# Mutating an antibody Fv against an SCP2 domain

## The starting design

The target was an SCP2 sterol-binding domain-containing protein from a Chloroflexota bacterium, and the binder was an antibody Fv. All structures and outcomes were computed rather than measured, with each mutation judged by comparing predicted interfaces.

Target sequence: MPRVSSVAEVFAAMPQVFVPENAAGVNAVLQFDISGEGGGQWNVTVADKQVKVAEGAAASPTMVLAIAAGDYLAMINGESNPMNLFMQGKIKLTGDMQMALKMQSMFKMA

Starting design: VH: QVKLVQSGAEVKKPGASVKVSCKASGYTITDHSTAWVRQAPGQGLEWIGEIFIQNDFTNYAQKFQGRATMTADTSTSTVYMELSSLRSEDTAVYYCARHGATDSGMDVWGQGTTVTVSS VL: DIQMTQSPSSLSASVGDRVTITCQASQDIGKFLNWYQQKPGKAPKLLIYYASKLQSGVPSRFSGSGSGTDYTFTISSLQPEDIATYYCQQNRTFNSTFGGGTKVEIK

The predicted pose of the binder on its target:
Amino acid sequence: MPRVSSVAEVFAAMPQVFVPENAAGVNAVLQFDISGEGGGQWNVTVADKQVKVAEGAAASPTMVLAIAAGDYLAMINGESNPMNLFMQGKIKLTGDMQMALKMQSMFKMA
Amino acid sequence: QVKLVQSGAEVKKPGASVKVSCKASGYTITDHSTAWVRQAPGQGLEWIGEIFIQNDFTNYAQKFQGRATMTADTSTSTVYMELSSLRSEDTAVYYCARHGATDSGMDVWGQGTTVTVSS
Amino acid sequence: DIQMTQSPSSLSASVGDRVTITCQASQDIGKFLNWYQQKPGKAPKLLIYYASKLQSGVPSRFSGSGSGTDYTFTISSLQPEDIATYYCQQNRTFNSTFGGGTKVEIK
Repeated sequence: MPRVSSVAEVFAAMPQVFVPENAAGVNAVLQFDISGEGGGQWNVTVADKQVKVAEGAAASPTMVLAIAAGDYLAMINGESNPMNLFMQGKIKLTGDMQMALKMQSMFKMA
Repeated sequence: QVKLVQSGAEVKKPGASVKVSCKASGYTITDHSTAWVRQAPGQGLEWIGEIFIQNDFTNYAQKFQGRATMTADTSTSTVYMELSSLRSEDTAVYYCARHGATDSGMDVWGQGTTVTVSS
Repeated sequence: DIQMTQSPSSLSASVGDRVTITCQASQDIGKFLNWYQQKPGKAPKLLIYYASKLQSGVPSRFSGSGSGTDYTFTISSLQPEDIATYYCQQNRTFNSTFGGGTKVEIK
């Protein structure tokens, strides 16, 4: 993924960076709660090796990822280590933790 | 001083389990993740997994998923790794190592625990 | 998992030589790459983190560079005490991986 300057650009790019080969057997709704300026809510449905990105909250997400917009952009742009953000409590994961781990392989990030 | 001290050498038969301890001193184990790495004789380093105590989260390499279990006892500042269904290929030195609090690597390592699996 | 391909698997060099070791990741790891030194019978020791940052107490003859998928570790002037095996490790993902190692000997 090229470098992005906004959170909305990340979600707009997700269909183009999706890796169907890594999503075999996946049936999940990934909720993203991005806080702060430039943030918002997105949900990403992965099923049948396909992806759909929509704005807003999902009714019954498989997992929820909560992060501040600045931290999210730094992570996507390769400027912050996701492991360190997680240890610092800047990434909050709830729901299916195994699906959260698998998400890293389903999308080509920077 | 920051230090990791591991339990002593183990000899096991195929099919058994082993539980290696890693006692930390000089820091709070909930502030750092702890990784386990093994090295078979004459071989390179192999990452087994990592425990994030503060987050109540463990993660294992695919090869060890279902066989490795990592736990912690914060009251004794000790991290454990248990490996089940042992085979001769599991003969190795097992290391615990902490990750630094920032974008550093594994900055403190235990002395290693030799596990030998033989009939 | 991200595969780390480390080259060469072994090398021999003279005291004072510049030594270069490379690691190639199977995908972009964003400089989240560490270098370790392991002497026989000892635990590994962290030398370099975040591709190029020198760990405290590590001599300045050791350095690292690189970005994306391609990373380099350099010993500017090989010393007798640098005989060891060197490993790269990526920690961009929660499933961390090591390179295969490079054994460095004095000829």

Residues are numbered sequentially along each chain, without an antibody numbering scheme.

The starting Fv lay across a hydrophobic, helical patch formed by target Met83, Phe86, Met87, Met97 and Leu101. Heavy Phe52, heavy Phe57 and light Phe94 covered much of it. Nearby, CDR-H3 hydrogen-bonded to target Asn84, and light Phe32 rested on the target loop running from Gly78 to Asn81. Each variant was built on, and compared with, the best design so far, called the incumbent.

## Heavy D103P

Heavy D103P was predicted to bind worse. Asp103, in CDR-H3, had hydrogen-bonded to target Asn84, and the proline variant could not be placed confidently on the target. Proline has no polar side chain and restricts the backbone, and either property may have mattered.

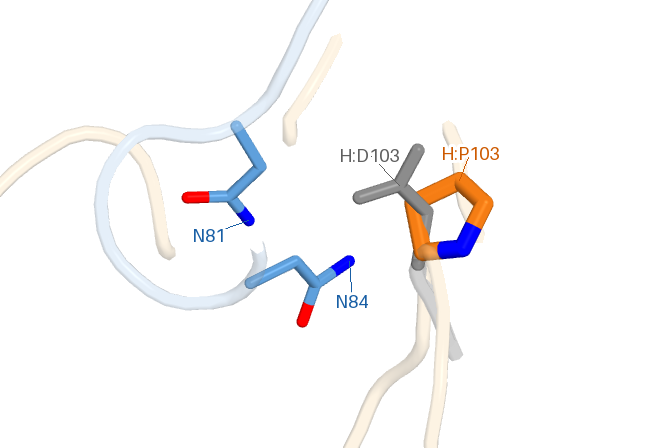
Heavy D103P laid onto the earlier pose near target Asn81 and Asn84, with the old side chain gray, the new one orange and target residues blue. Each close-up shows one of several predicted models, with close polar atoms joined by dashes; a bond that most other predictions lack is treated as absent in the text.

## Heavy F52P

With heavy F52P, predicted affinity fell. The CDR-H2 phenylalanine had rested against target Met83, Phe86 and Met87, whereas the variant had no reliable pose. Proline probably could not cover these greasy side chains as the ring had, and it may also have distorted the loop.

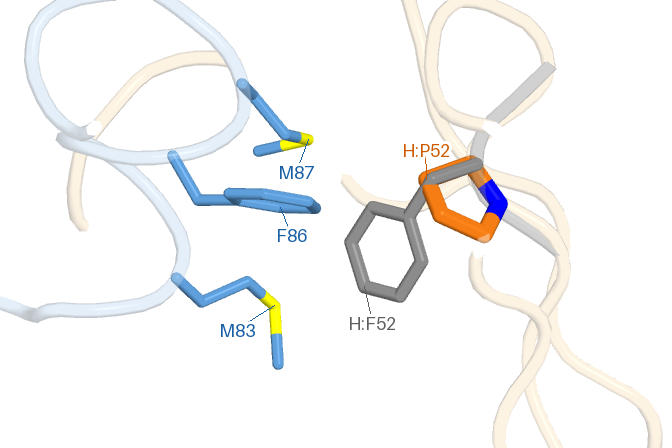
Heavy F52P laid onto the earlier pose, with target Met83, Phe86 and Met87.

## Light F94H

Light F94H was computed to be unfavorable. Phe94, in CDR-L3, had contacted target Met83, Phe86 and Leu101. With histidine, the binder's placement became uncertain. Its smaller, more polar ring was presumably a poorer match for these nonpolar neighbors.

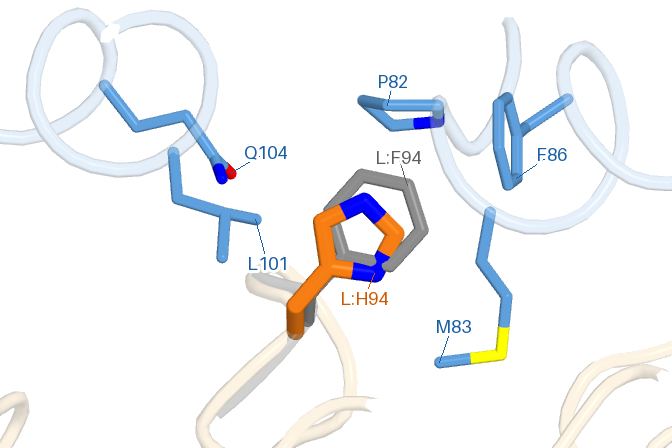
Light F94H laid onto the earlier pose, with target Pro82, Met83, Phe86, Leu101 and Gln104.

## Light F32H

Predicted binding was reduced by light F32H. Phe32, in CDR-L1, had lain against target Gly78, Ser80 and Asn81. The variant gave no trustworthy pose, so its contacts could not explain why the more polar ring fared worse.

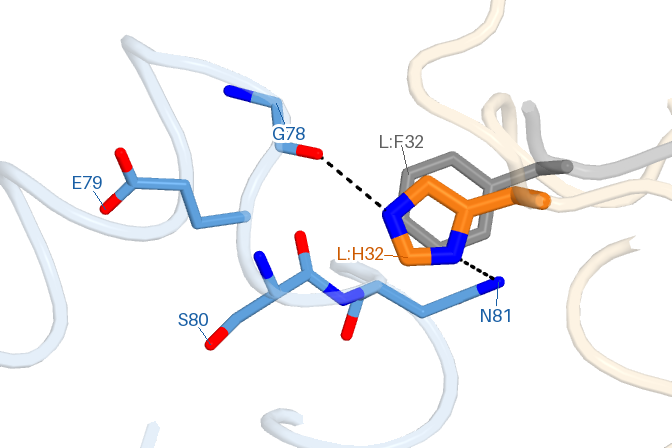
Light F32H beside target Gly78, Glu79, Ser80 and Asn81.

## Heavy G100N

The modelled interface improved with heavy G100N, which became the incumbent. Gly100 had only grazed target Met87, and Asn100 just brushed Asn84 and Met87. Such faint contacts did not account for the gain. Replacing a flexible glycine may have steadied CDR-H3.

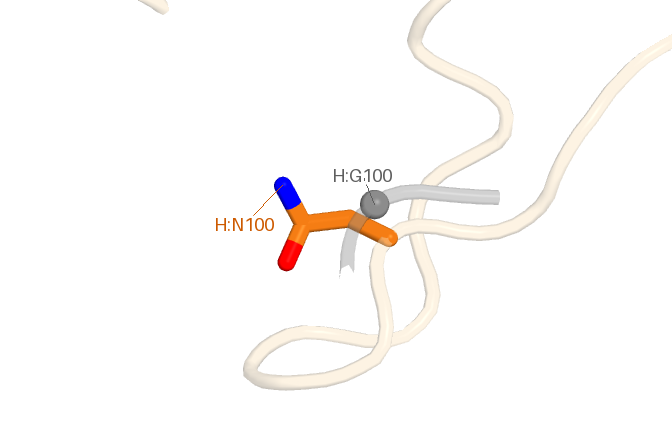
Heavy G100N, with no target residue close enough to be drawn.

## Light F32N

Light F32N was computed to be favorable and was carried forward. In the incumbent, Phe32 had simply leaned on target Asn81. Asn32 kept that contact and added a hydrogen bond to it. Elsewhere, light Tyr50 bonded to the backbone of target Glu79, heavy Asn59 reached Leu101 and heavy Ala101 reached Met87, while heavy Phe52 lost Met83. Since histidine had not helped, compact size and amide geometry probably mattered more than polarity alone.

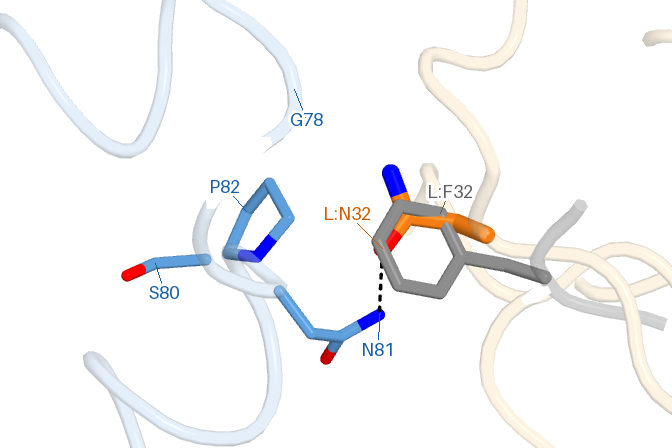
Light F32N beside target Gly78, Ser80, Asn81 and Pro82.

## Light G30T

Light G30T left predicted binding essentially unchanged and was not kept. The CDR-L1 glycine had skimmed target Gly78 and Ala110, and threonine came only loosely against Met75, Ile76 and Gly78. Light Tyr50 gained contact with target Asn81, but light Arg92 lost its bond to the Ala110 backbone.

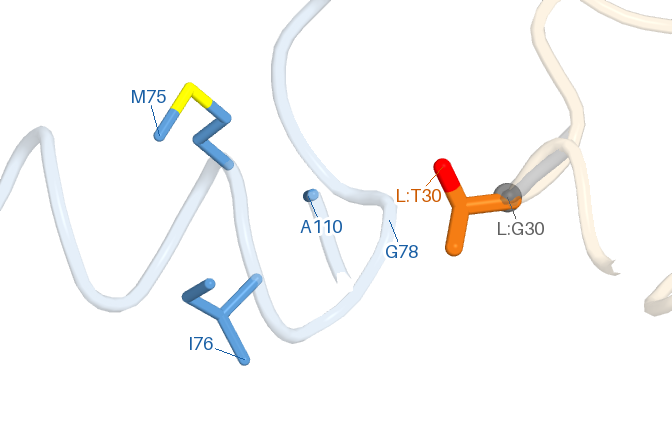
Light G30T near target Met75, Ile76, Gly78 and Ala110.

## Heavy F57I

Predicted affinity fell sharply with heavy F57I. Isoleucine touched the same target residues as the CDR-H2 phenylalanine: Phe86, Met97 and Leu101. However, heavy Asn55 and light Tyr50 lost their bonds to the backbones of target Phe86 and Ser80, respectively. Light Arg92 left Pro82 and bonded to the Met75 backbone. The flat ring may have seated the Fv in a way that a branched side chain could not, although both are hydrophobic.

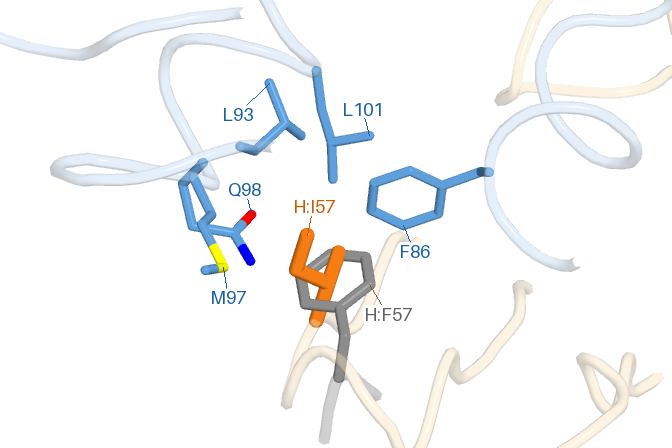
Heavy F57I among target Phe86, Leu93, Met97, Gln98 and Leu101.

## Light N32Y

Light N32Y was predicted to bind far worse. Where Asn32 had bonded to target Asn81, tyrosine contacted Ser80 and Asn81 and bonded to their backbone. Heavy Ser104 also gained a bond to Asn81. Yet light Tyr50 lost its hold on target Glu79, and heavy Asn59 lost Leu101. The bulky ring may have shifted its neighbors, a reading consistent with asparagine also having outperformed phenylalanine.

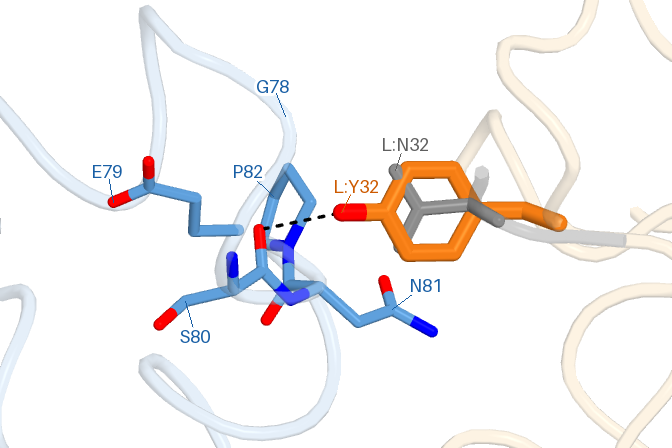
Light N32Y against the target stretch from Gly78 to Pro82.

## Light R92Q

The modelled interface deteriorated with light R92Q. Arg92, in CDR-L3, had touched target Pro82 and Ala110 and bonded to the backbone of Met109 and Ala110. Glutamine retained only Pro82, and light Tyr50 lost its interactions with target Glu79 and Ser80. Arginine's length and multiple hydrogen-bond donors likely suited the exposed backbone oxygens.

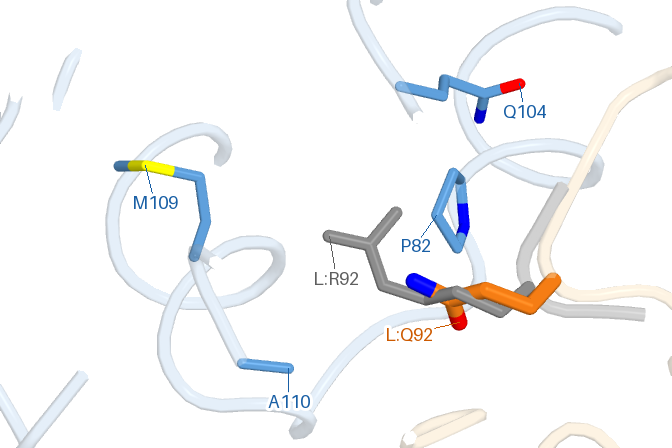
Light R92Q with target Pro82, Gln104, Met109 and Ala110.

## Heavy T102N

Heavy T102N made no appreciable difference to predicted affinity, so the incumbent stood. Both residues bonded to target Asn84 through their own backbone, and asparagine added a bond to Gln88. The extra bond may merely have replaced interactions with water.

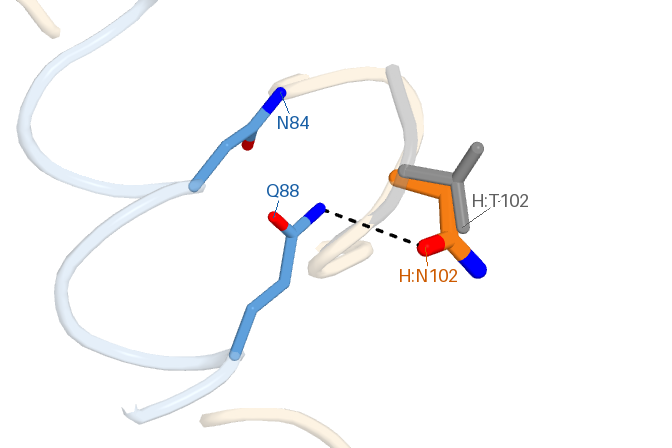
Heavy T102N beside target Asn84 and Gln88.

## Light G30N

Light G30N was computed to be roughly neutral and was set aside. Unlike the loosely touching glycine, asparagine bonded to the backbone of target Ile76 and rested on Gly78. Light Tyr50 also gained contact with Gly78, while light Arg92 lost Pro82. As with threonine, gains and losses may have cancelled.

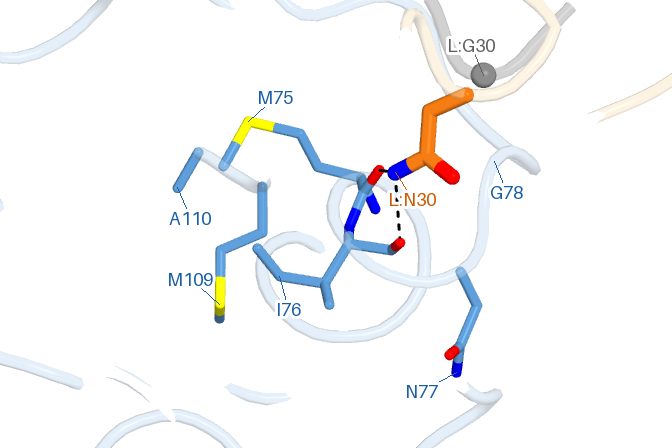
Light G30N near target Met75 to Gly78, Met109 and Ala110.

## Light Y50F

Predicted binding was improved by light Y50F, the new incumbent. Tyr50, in CDR-L2, had touched target Glu79 and bonded to the backbone of Gly78, Glu79 and Ser80. Phenylalanine gave up these bonds and lay along the whole loop from Gly78 to Asn81. Removing the hydroxyl may have let the ring settle closer and avoided the cost of burying a polar group.

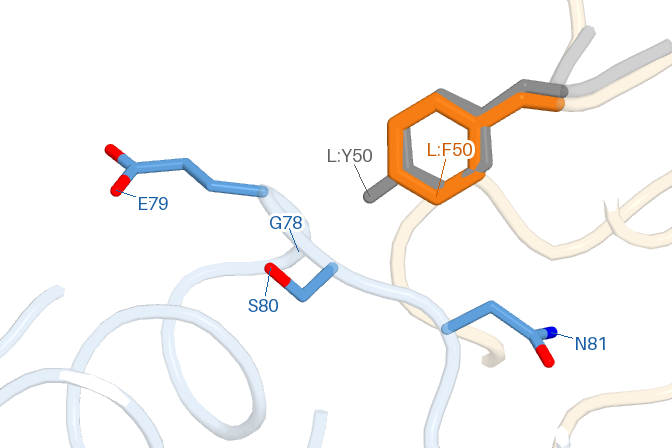
Light Y50F against target Gly78, Glu79, Ser80 and Asn81.

## Light D28F

Predicted affinity rose with light D28F, and the mutation was kept. Asp28, in CDR-L1, had contacted only target Ala110, while phenylalanine also covered Asn77 and Gly78. Light Lys31 gained a backbone-to-backbone bond with target Gly78, light Asn32 bonded to the Ser80 backbone, and heavy Phe52 regained Met83. Light Phe50 lost Gly78 and Asn81, and light Phe94 lost Leu93. The broad, uncharged ring probably buried more surface at this edge of the site.

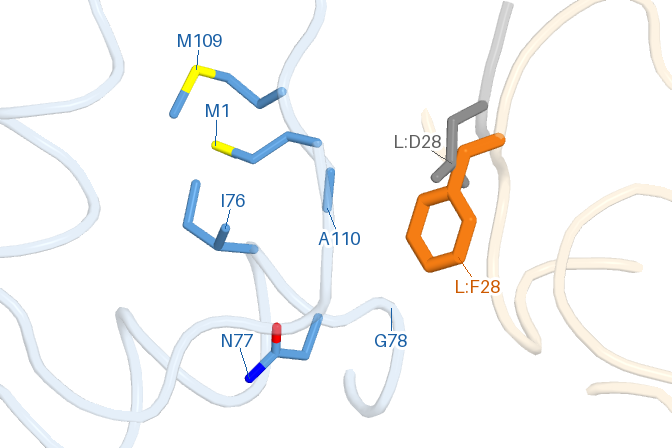
Light D28F with target Met1, Ile76, Asn77, Gly78, Met109 and Ala110.

## Light N91D

With light N91D, the modelled interface was about as good as before, and the incumbent remained. Aspartate preserved both the backbone and side-chain bonds from this CDR-L3 position to target Asn81. Light Asn32 lost its own bond to Asn81, while heavy Ser104 bonded to Asn84 and light Arg92 touched Pro82. The polar network seemed to rearrange without net benefit.

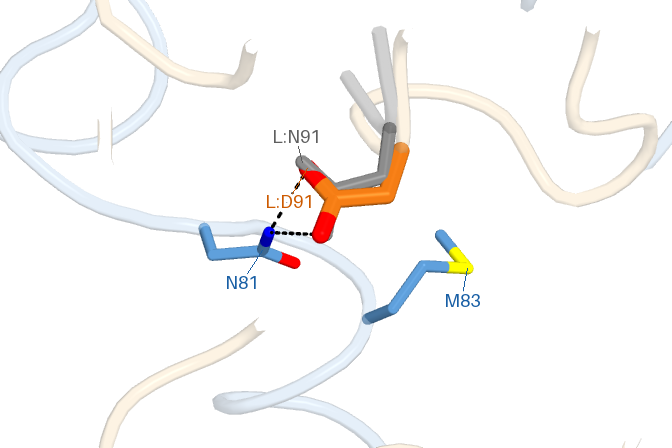
Light N91D beside target Asn81 and Met83.

## The resulting design

The best design combined heavy G100N with light F32N, Y50F and D28F. It was predicted to bind far better than the starting Fv, and its interface was modelled with confidence.

Final design: VH: QVKLVQSGAEVKKPGASVKVSCKASGYTITDHSTAWVRQAPGQGLEWIGEIFIQNDFTNYAQKFQGRATMTADTSTSTVYMELSSLRSEDTAVYYCARHNATDSGMDVWGQGTTVTVSS VL: DIQMTQSPSSLSASVGDRVTITCQASQFIGKNLNWYQQKPGKAPKLLIYFASKLQSGVPSRFSGSGSGTDYTFTISSLQPEDIATYYCQQNRTFNSTFGGGTKVEIK

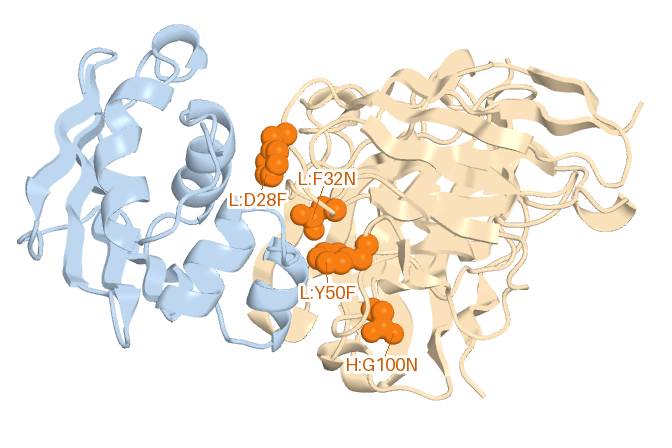
The final complex, with the target pale blue, the binder pale orange and side chains that differ from the start shown as orange spheres.

## What this target wants from a binder

The predictions favored aromatic cover for the target's hydrophobic helical patch, supplied by phenylalanines at heavy 52, heavy 57 and light 94. Proline, isoleucine and histidine, respectively, were poorer substitutes, with the largest penalty at heavy 57.

Around target Asn77 to Asn81, they favored phenylalanines at light 28 and 50, together with a compact amide at light 32, where rings are best avoided. Target Asn81 also bonded to light 91, where asparagine and aspartate served about equally. Arginine was preferred to glutamine at light 92. It bonded to target backbone, although its partners had shifted to Met75 and Ile76 in the final model.

CDR-H3 held target Asn84 and Gln88 through heavy His99 and the backbone of Ala101 and Thr102. Here the predictions favored asparagine over glycine at heavy 100 and disfavored proline at heavy 103. Extra hydrogen bonds from light 30 or heavy 102 brought no predicted gain, and overall the fit of a side chain appeared to matter more than how many bonds it made.